The starting design was an antibody Fv lying across several strands and loops of its target, a lipocalin-like protein from Flavobacteriaceae. All structures and outcomes here came from a structural model, so they are plausible predictions that no experiment has checked.

Target sequence: MKILGLNFFLGLTMAMAIQSCDNDDDGKGQENDITGQWHLYQRFDGDGIDPVDNGKTLTFTEENNFIDSFLPDCQGTFSMDNDTITIDMPCKDEPIQYVFSFEEMNLILVELPSTCDEGCYDIYKKK

Starting design: VH: EVQLQQSGAELVRPGALVKLSCKASGFPVSSKAVHWVKQRPEQGLEWIGWIIPLFGMIIYDPRFRGKASITADTSSNTAYLQLSSLTSEDAAVYYCATSDSIFILIPKYWGQGTTLTVSA VL: DIQMTQSPSSLFASLGGKVTITCKASQDVDGYVAWFQHKPGKGPRLLIHYANTLAPGIPSRFSGSGSGRDYSFSISNLEPEDIATYYCLQLKYRSTFGGGTKLEIK

Structure prediction before any mutation:
Amino acid sequence: MKILGLNFFLGLTMAMAIQSCDNDDDGKGQENDITGQWHLYQRFDGDGIDPVDNGKTLTFTEENNFIDSFLPDCQGTFSMDNDTITIDMPCKDEPIQYVFSFEEMNLILVELPSTCDEGCYDIYKKK
Amino acid sequence: EVQLQQSGAELVRPGALVKLSCKASGFPVSSKAVHWVKQRPEQGLEWIGWIIPLFGMIIYDPRFRGKASITADTSSNTAYLQLSSLTSEDAAVYYCATSDSIFILIPKYWGQGTTLTVSA
Amino acid sequence: DIQMTQSPSSLFASLGGKVTITCKASQDVDGYVAWFQHKPGKGPRLLIHYANTLAPGIPSRFSGSGSGRDYSFSISNLEPEDIATYYCLQLKYRSTFGGGTKLEIK
Repeated sequence: MKILGLNFFLGLTMAMAIQSCDNDDDGKGQENDITGQWHLYQRFDGDGIDPVDNGKTLTFTEENNFIDSFLPDCQGTFSMDNDTITIDMPCKDEPIQYVFSFEEMNLILVELPSTCDEGCYDIYKKK
Repeated sequence: EVQLQQSGAELVRPGALVKLSCKASGFPVSSKAVHWVKQRPEQGLEWIGWIIPLFGMIIYDPRFRGKASITADTSSNTAYLQLSSLTSEDAAVYYCATSDSIFILIPKYWGQGTTLTVSA
Repeated sequence: DIQMTQSPSSLFASLGGKVTITCKASQDVDGYVAWFQHKPGKGPRLLIHYANTLAPGIPSRFSGSGSGRDYSFSISNLEPEDIATYYCLQLKYRSTFGGGTKLEIK
């Protein structure tokens, strides 16, 4: 369902209910949604998990737009396939790929190929 | 319900190789960390390493590099511990364990253990 | 590599009593410490995680505390079922168990 239809009714600027609770017992739909803003606050570096000071914010829009707060002049697009996010940015020669996982209110990203000897992952929290 | 079922007891000769298995049910092994832990009566519990199959990540305690090889097969939902060049020091009970979270890798759910005996 | 120095290595206590076990990390582990009970023939049982949080189903007579490098674990109102070996585990780095504490009740 497209929410953009609300933009044609100026009198309907009230906050939308974010009710996505699913009581389905026979099959689990995806409850986690990449849409929104995610702040980098921790990183596993192959030895341990440490805080990240002044971490970037990643924005994923419902229109499949991607924004990296460290690259404000380079808005891109993203697509998701199973457990992989592919990001196409106009300032990059090649797409960026992440393996992702949701855990509680965290988004965990692993860049492909790995930039760390024993592997690393970044931990984002929802803003 | 989360369960880990380990393979049966092994009796092996020195210098041999053995592969122990840990089959998960109630969750996909691909999305969780699976720990391996060695238990000897005089030495207590020793952490060997973990695997997070989704990330292709395997981390070892340095003392087990070259001795242990941790793998997983996501199609059978099973993690494995391979031990090479067996000696009497390798005779132990081996546990697998998994966590609810890769954010904090707490080994919360434990298998029943596999006893490895190394006979001359 | 992080050492977890667990003390004492063994304890004798009376029913209904209280015991305290300590673990000192060689570096700051920021509260990423768990405590386990281990009985022969069974897998370890998680009691406490993140230094002071009870695992589900664990009685409140078990408790944990500490920060930085220094962590404590206590059992009050000791019962016969508490005869076991107890371990700390740090989880901030490549995980390391303490040496264990064997609890016996006289």

Numbering runs sequentially along each chain. Binder residues are marked HC (heavy chain) or LC (light chain), and unmarked residues are the target's.

CDR-H2 supplied a hydrophobic face, with HC Trp50, HC Leu54, HC Phe55, HC Met57 and HC Ile59 covering a patch that included Phe44, Val99, Ile108 and Tyr121. CDR-H3 hydrogen-bonded to Glu103 and Tyr121, while CDR-L3 met the acidic stretch from Gly46 to Asp50. In the framework, HC Arg65 paired with Glu118. Each step was compared with the reference, the best design up to that point.

## Step 1: HC position 57

HC Met57Ile, in CDR-H2, made the design more likely to bind, by the model, and became the reference. Methionine had packed against Phe44, Gly119, Cys120 and Tyr121, and isoleucine kept all but Phe44. HC Ile102 also stopped packing on Glu103, and HC-independent backbone hydrogen bonding between LC Lys92 and Ile49 was lost. These losses do not explain the gain, though a stiffer side chain may cost less to fix in place.

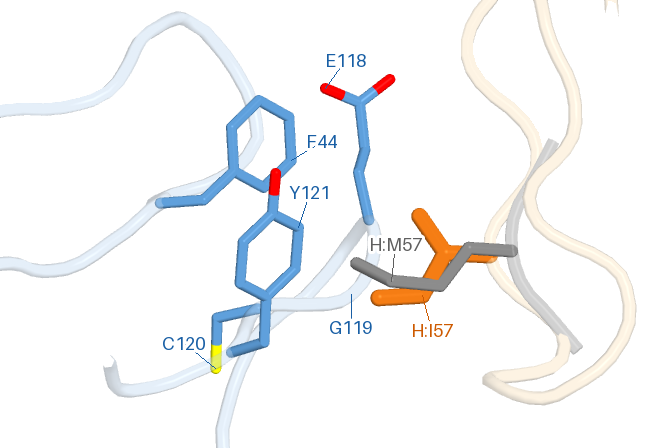
HC Met57Ile beside Phe44, Gly119, Cys120 and Tyr121, with the old side chain gray, the new one orange and target residues blue. Throughout, dashed lines are the polar contacts of just the one model drawn; some don't hold up in repeat predictions, and the text doesn't count them.

## Step 2: LC position 92

With LC Lys92Ser, in CDR-L3, the model judged binding far less likely, and the swap was dropped. Lysine had formed a salt bridge with Asp50, whereas the short, neutral serine only grazed Lys2, Asp47 and Gly48. The pose shifted, and LC Arg94 lost its hydrogen bonds to the Gly46 and Asp47 backbone. The salt bridge had probably helped anchor the whole loop.

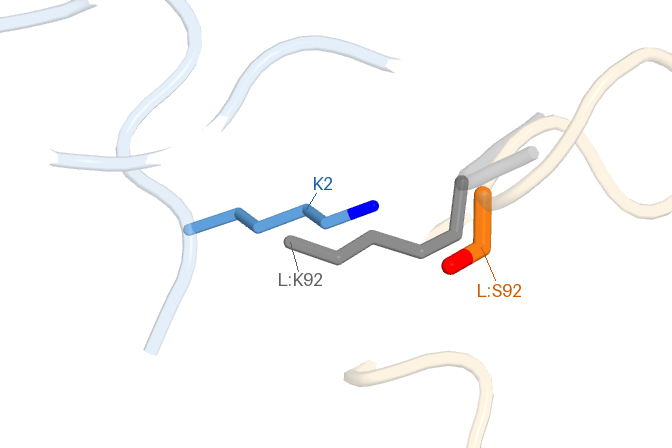
LC Lys92Ser near target Lys2, with the old binder overlaid on the new pose.

## Step 3: HC positions 31 and 101

HC Ser31Asn/Ser101Thr, in CDR-H1 and CDR-H3, left the design less likely to bind, by the model, so the reference stood. HC Ser31 had no steady contact, and asparagine merely brushed target Ser101 and Glu103. HC Thr101 lost the serine's hydrogen bond to Glu103, and HC Phe103 came off Asn106. Neither swap could be blamed alone.

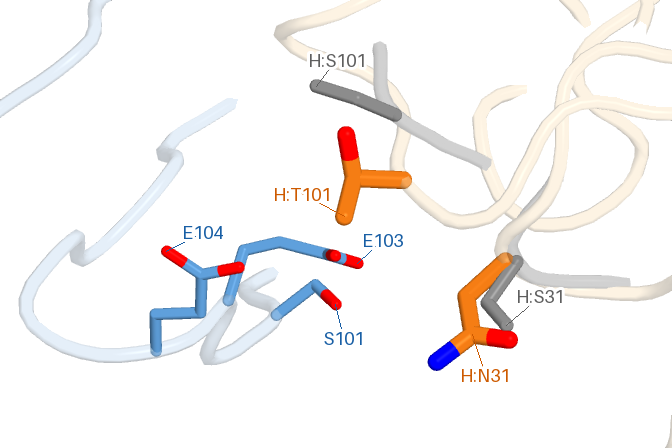
HC Ser31Asn/Ser101Thr with target Ser101, Glu103 and Glu104.

## Step 4: HC positions 101 and 102

The CDR-H3 pair HC Ser101Thr/Ile102Leu raised the modelled likelihood of binding and was carried forward. Threonine again lacked the hydrogen bond to Glu103. HC Leu102 kept the isoleucine's backbone hydrogen bonds to Glu103 and Tyr121 and its packing on Ile108, and now packed on Glu103 and Tyr121 too. Leucine branches farther from the backbone and may have fitted better, although it was never tested alone.

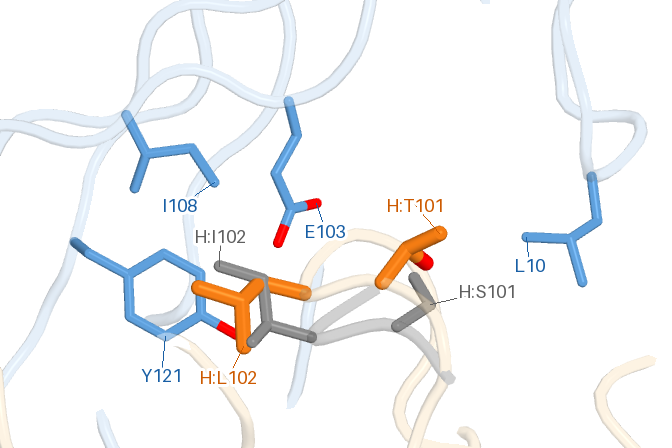
HC Ser101Thr/Ile102Leu among Leu10, Glu103, Ile108 and Tyr121.

## Step 5: HC positions 54 and 58

After HC Leu54Arg/Ile58Tyr, both in CDR-H2, the design was less likely to bind, by the model, and was set aside. Leucine had rested on Asp83 and Val99. Arginine gained a salt bridge with Asp83 and a hydrogen bond to the Phe100 backbone, but left Val99. HC position 58 hardly touched Glu118 with either side chain. HC Ile59 lost its packing on Glu118, as did HC Leu102 on Tyr121, so the new polar contacts apparently did not repay the lost packing.

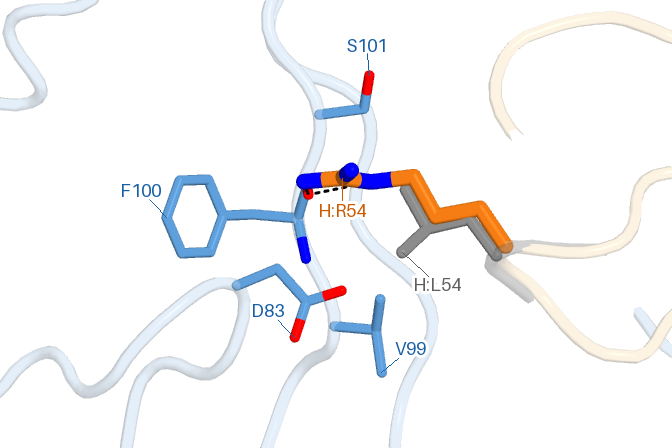
HC Leu54Arg with target Asp83, Val99, Phe100 and Ser101.

## Step 6: HC position 31 and LC position 50

HC Ser31Gly with LC Tyr50Lys, in CDR-H1 and CDR-L2, left the design about as likely to bind, by the model, and neither was kept. HC position 31 only skimmed Glu103 before and after, and LC position 50 made no steady contact, so there was little interface to change.

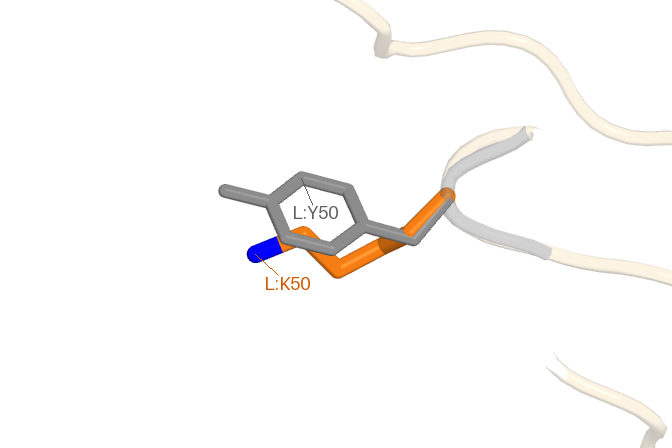
LC Tyr50Lys, with the old binder overlaid on the new pose and no target residue near enough to draw.

## Step 7: LC position 92

The model found binding more likely with LC Lys92Arg, which gave a new reference. Arginine preserved the salt bridge with Asp50 and added a hydrogen bond to the Ile49 backbone. Its broad guanidinium group can serve several acceptors at once, which probably suited this strand.

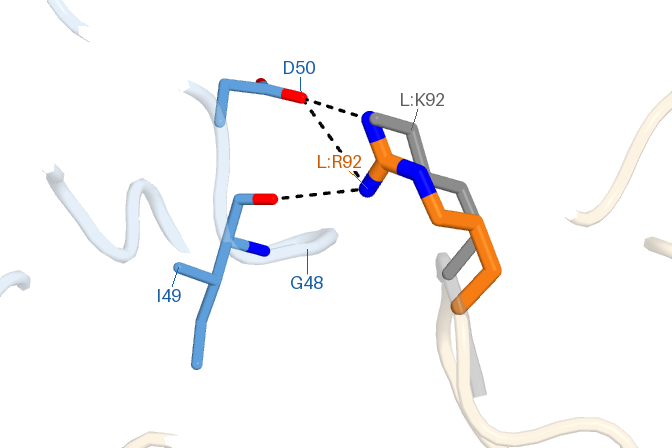
LC Lys92Arg beside Gly48, Ile49 and Asp50.

## Step 8: HC position 54

HC Leu54Tyr made binding far less likely, by the model, and was discarded. Tyrosine kept the leucine's contact with Val99, left Asp83, packed on target Phe8 and Ser101, and hydrogen-bonded to the Phe100 backbone. The pose moved and, despite new light-chain hydrogen bonds, HC Leu102 came off Tyr121. Like arginine, tyrosine may have been too large for this site.

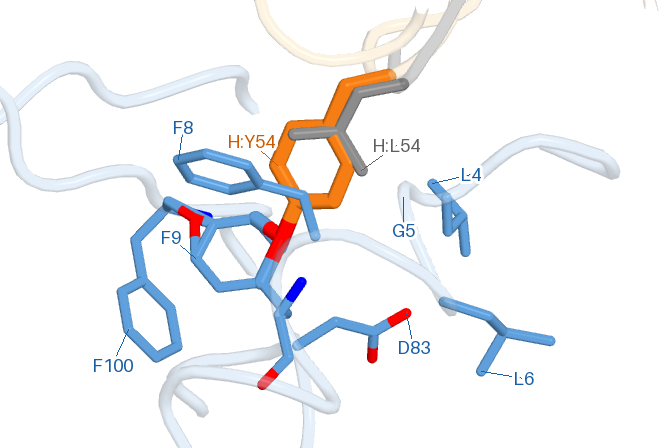
HC Leu54Tyr near Phe8, Asp83 and Phe100, with the old binder overlaid on the new pose.

## Step 9: HC position 105

HC Leu105Glu, in CDR-H3, lowered the modelled likelihood of binding, and the reference was unchanged. Both side chains made only glancing contact with Tyr121. Yet the pose shifted, HC Ile52 and HC Leu102 stopped packing on Tyr121, and HC Leu102 lost its backbone hydrogen bond to it. The leucine may have supported its neighbours in a way that a charged residue could not.

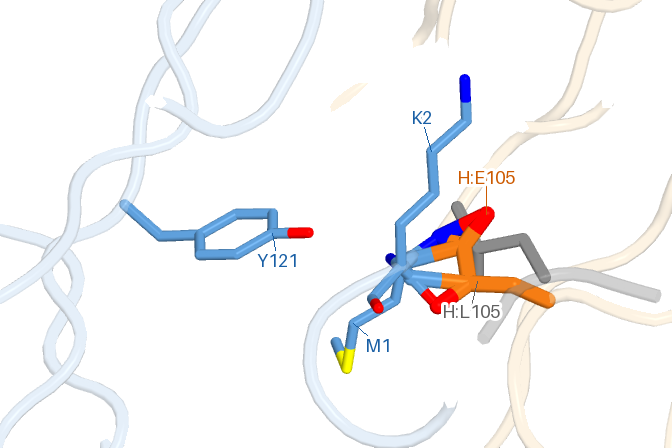
HC Leu105Glu near Met1, Lys2 and Tyr121, with the old binder overlaid on the new pose.

## Step 10: HC position 105

By the model, HC Leu105Trp was far less likely to bind, and it was not retained. Tryptophan reached Phe44 and Ile49, where leucine had just brushed Tyr121. The pose shifted, again taking HC Ile52 and HC Leu102 off Tyr121, and HC Phe55 left target Ser101. Hydrophobicity alone was evidently not enough, and the position seemed to need leucine's modest size as well.

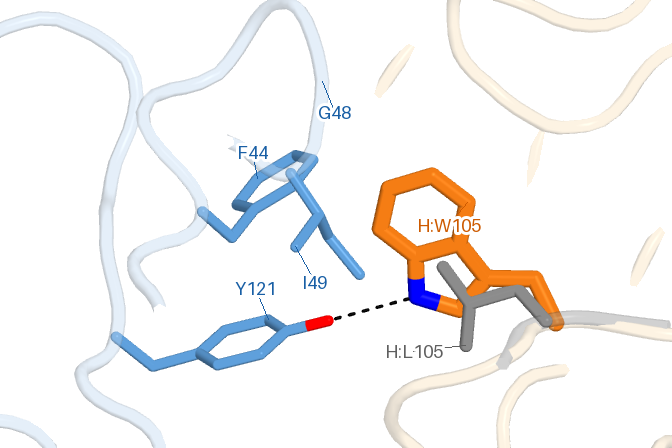
HC Leu105Trp with Phe44, Ile49 and Tyr121, the old binder overlaid on the new pose.

## Step 11: LC positions 93 and 94

LC Tyr93His/Arg94His, in CDR-L3, made no appreciable difference to the modelled likelihood of binding, so the reference stayed. LC His93 packed on Asp47 as tyrosine had, and added a hydrogen bond to it. LC His94 kept the hydrogen bonds to the Gly46 and Asp47 backbone and packed on Asp47, but gave up the arginine's salt bridges with Asp47 and Glu118. Either gains offset losses or those salt bridges mattered little.

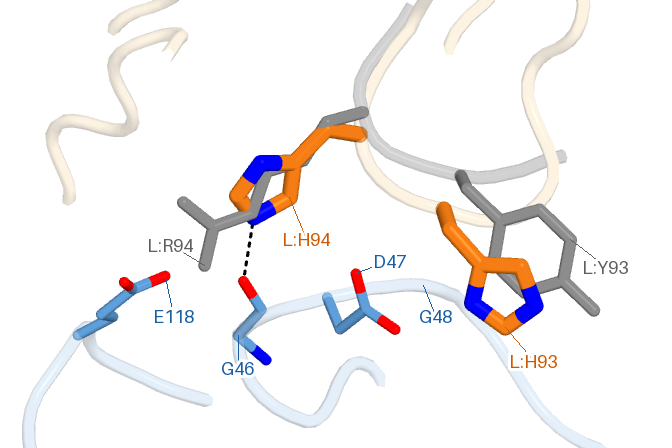
LC Tyr93His/Arg94His with Gly46, Asp47, Gly48 and Glu118.

## Step 12: HC position 100 and LC position 92

Combining HC Asp100Glu, in CDR-H3, with LC Arg92Lys made binding less likely, by the model, and the pair was rejected. Either acid at HC position 100 scarcely met Glu103. Lysine held Asp50 but lost the hydrogen bond to Ile49, and the pose shifted, bringing HC Phe103 and HC Ile104 onto Phe9. Undoing step 7 could account for the decline, though the glutamate may have contributed.

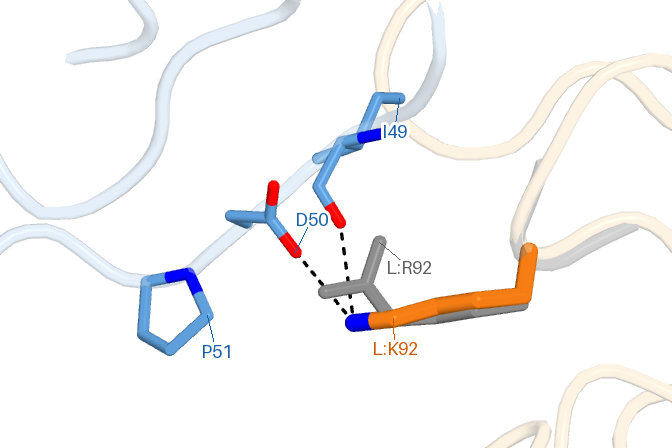
LC Arg92Lys beside Ile49, Asp50 and Pro51, with the old binder overlaid on the new pose.

## Step 13: HC position 103

HC Phe103Leu, in CDR-H3, was more likely to bind, by the model, and became the reference. Phenylalanine had packed on Glu103 and Asn106, whereas leucine packed on Asn106 and Ile123. HC Thr101 also gained a hydrogen bond to Glu103. The smaller side chain perhaps found a more hydrophobic partner while leaving room for that bond.

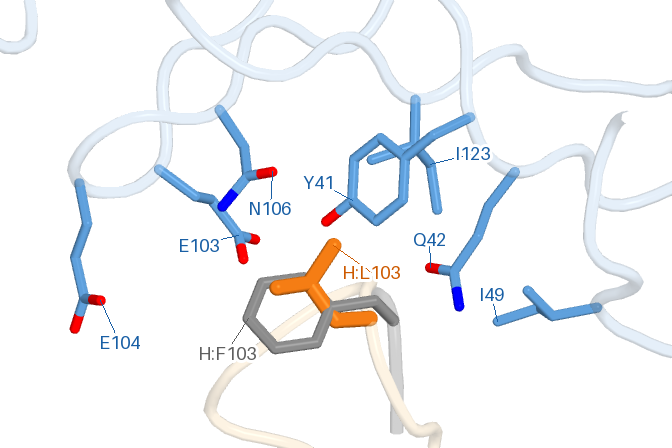
HC Phe103Leu among Glu103, Asn106 and Ile123.

## Step 14: HC position 101

With HC Thr101His, the model rated binding less likely, and threonine stayed. Histidine packed against Glu103 in place of the threonine's hydrogen bond. The pose shifted, and although HC Phe55 gained packing on Tyr121 and HC Leu103 gained contacts with Glu103, HC Ile52 and HC Leu102 left Tyr121. The ring was probably too bulky for the existing fit.

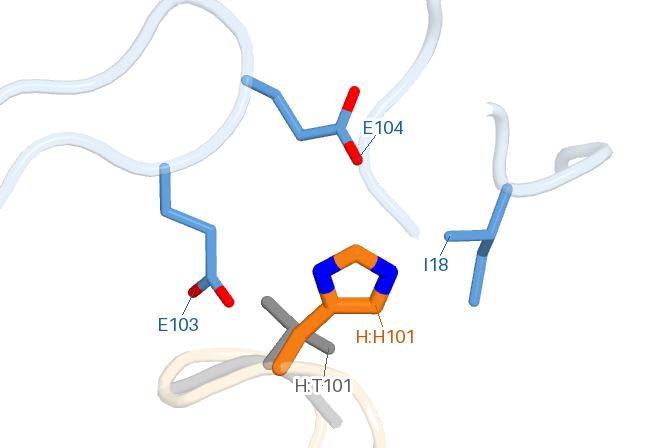
HC Thr101His near Ile18, Glu103 and Glu104, with the old binder overlaid on the new pose.

## The final design and what the target wants

The best design came from step 13 and carried HC Met57Ile/Ser101Thr/Ile102Leu/Phe103Leu with LC Lys92Arg. By the model, it was far more likely to bind than the start, and its interface was predicted with confidence.

Final design: VH: EVQLQQSGAELVRPGALVKLSCKASGFPVSSKAVHWVKQRPEQGLEWIGWIIPLFGIIIYDPRFRGKASITADTSSNTAYLQLSSLTSEDAAVYYCATSDTLLILIPKYWGQGTTLTVSA VL: DIQMTQSPSSLFASLGGKVTITCKASQDVDGYVAWFQHKPGKGPRLLIHYANTLAPGIPSRFSGSGSGRDYSFSISNLEPEDIATYYCLQLRYRSTFGGGTKLEIK

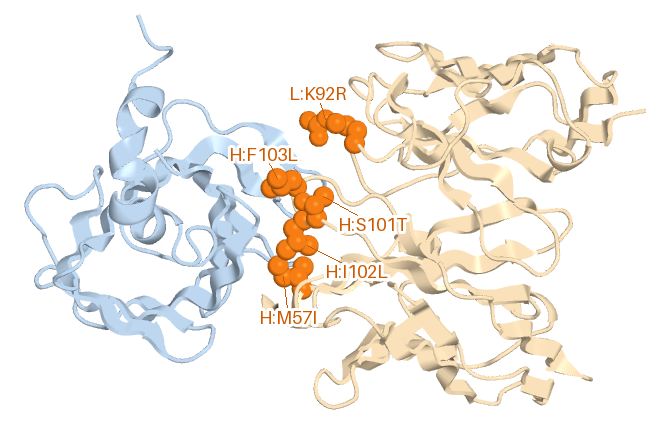
The final complex, with the target pale blue, the binder pale orange and the side chains changed from the start as orange spheres.

The predictions favored a hydrophobic heavy-chain face over the target's strands. HC Trp50 and HC Ile59 covered Phe44, and HC Phe55 covered Val99, Ile108 and Val110, though none of these was varied. Medium aliphatic side chains were preferred around them: isoleucine at HC 57, and leucine at HC 54, 102, 103 and 105. Tyr121 appeared central, since every step that took HC Leu102 off it fared worse.

At the acidic edges, the model favored a small hydroxyl side chain at HC 101, facing Glu103, and a long cation at LC 92, preferably arginine, facing Asp50 and the Ile49 backbone. LC 93 and 94 tolerated histidines together, with the backbone bonds to Gly46 and Asp47 intact. The predictions argued against large rings at HC 54, 101 and 105, an acid at HC 105, and a short neutral residue at LC 92. New contacts were a poor trade when they came with a shifted pose and lost packing on Tyr121.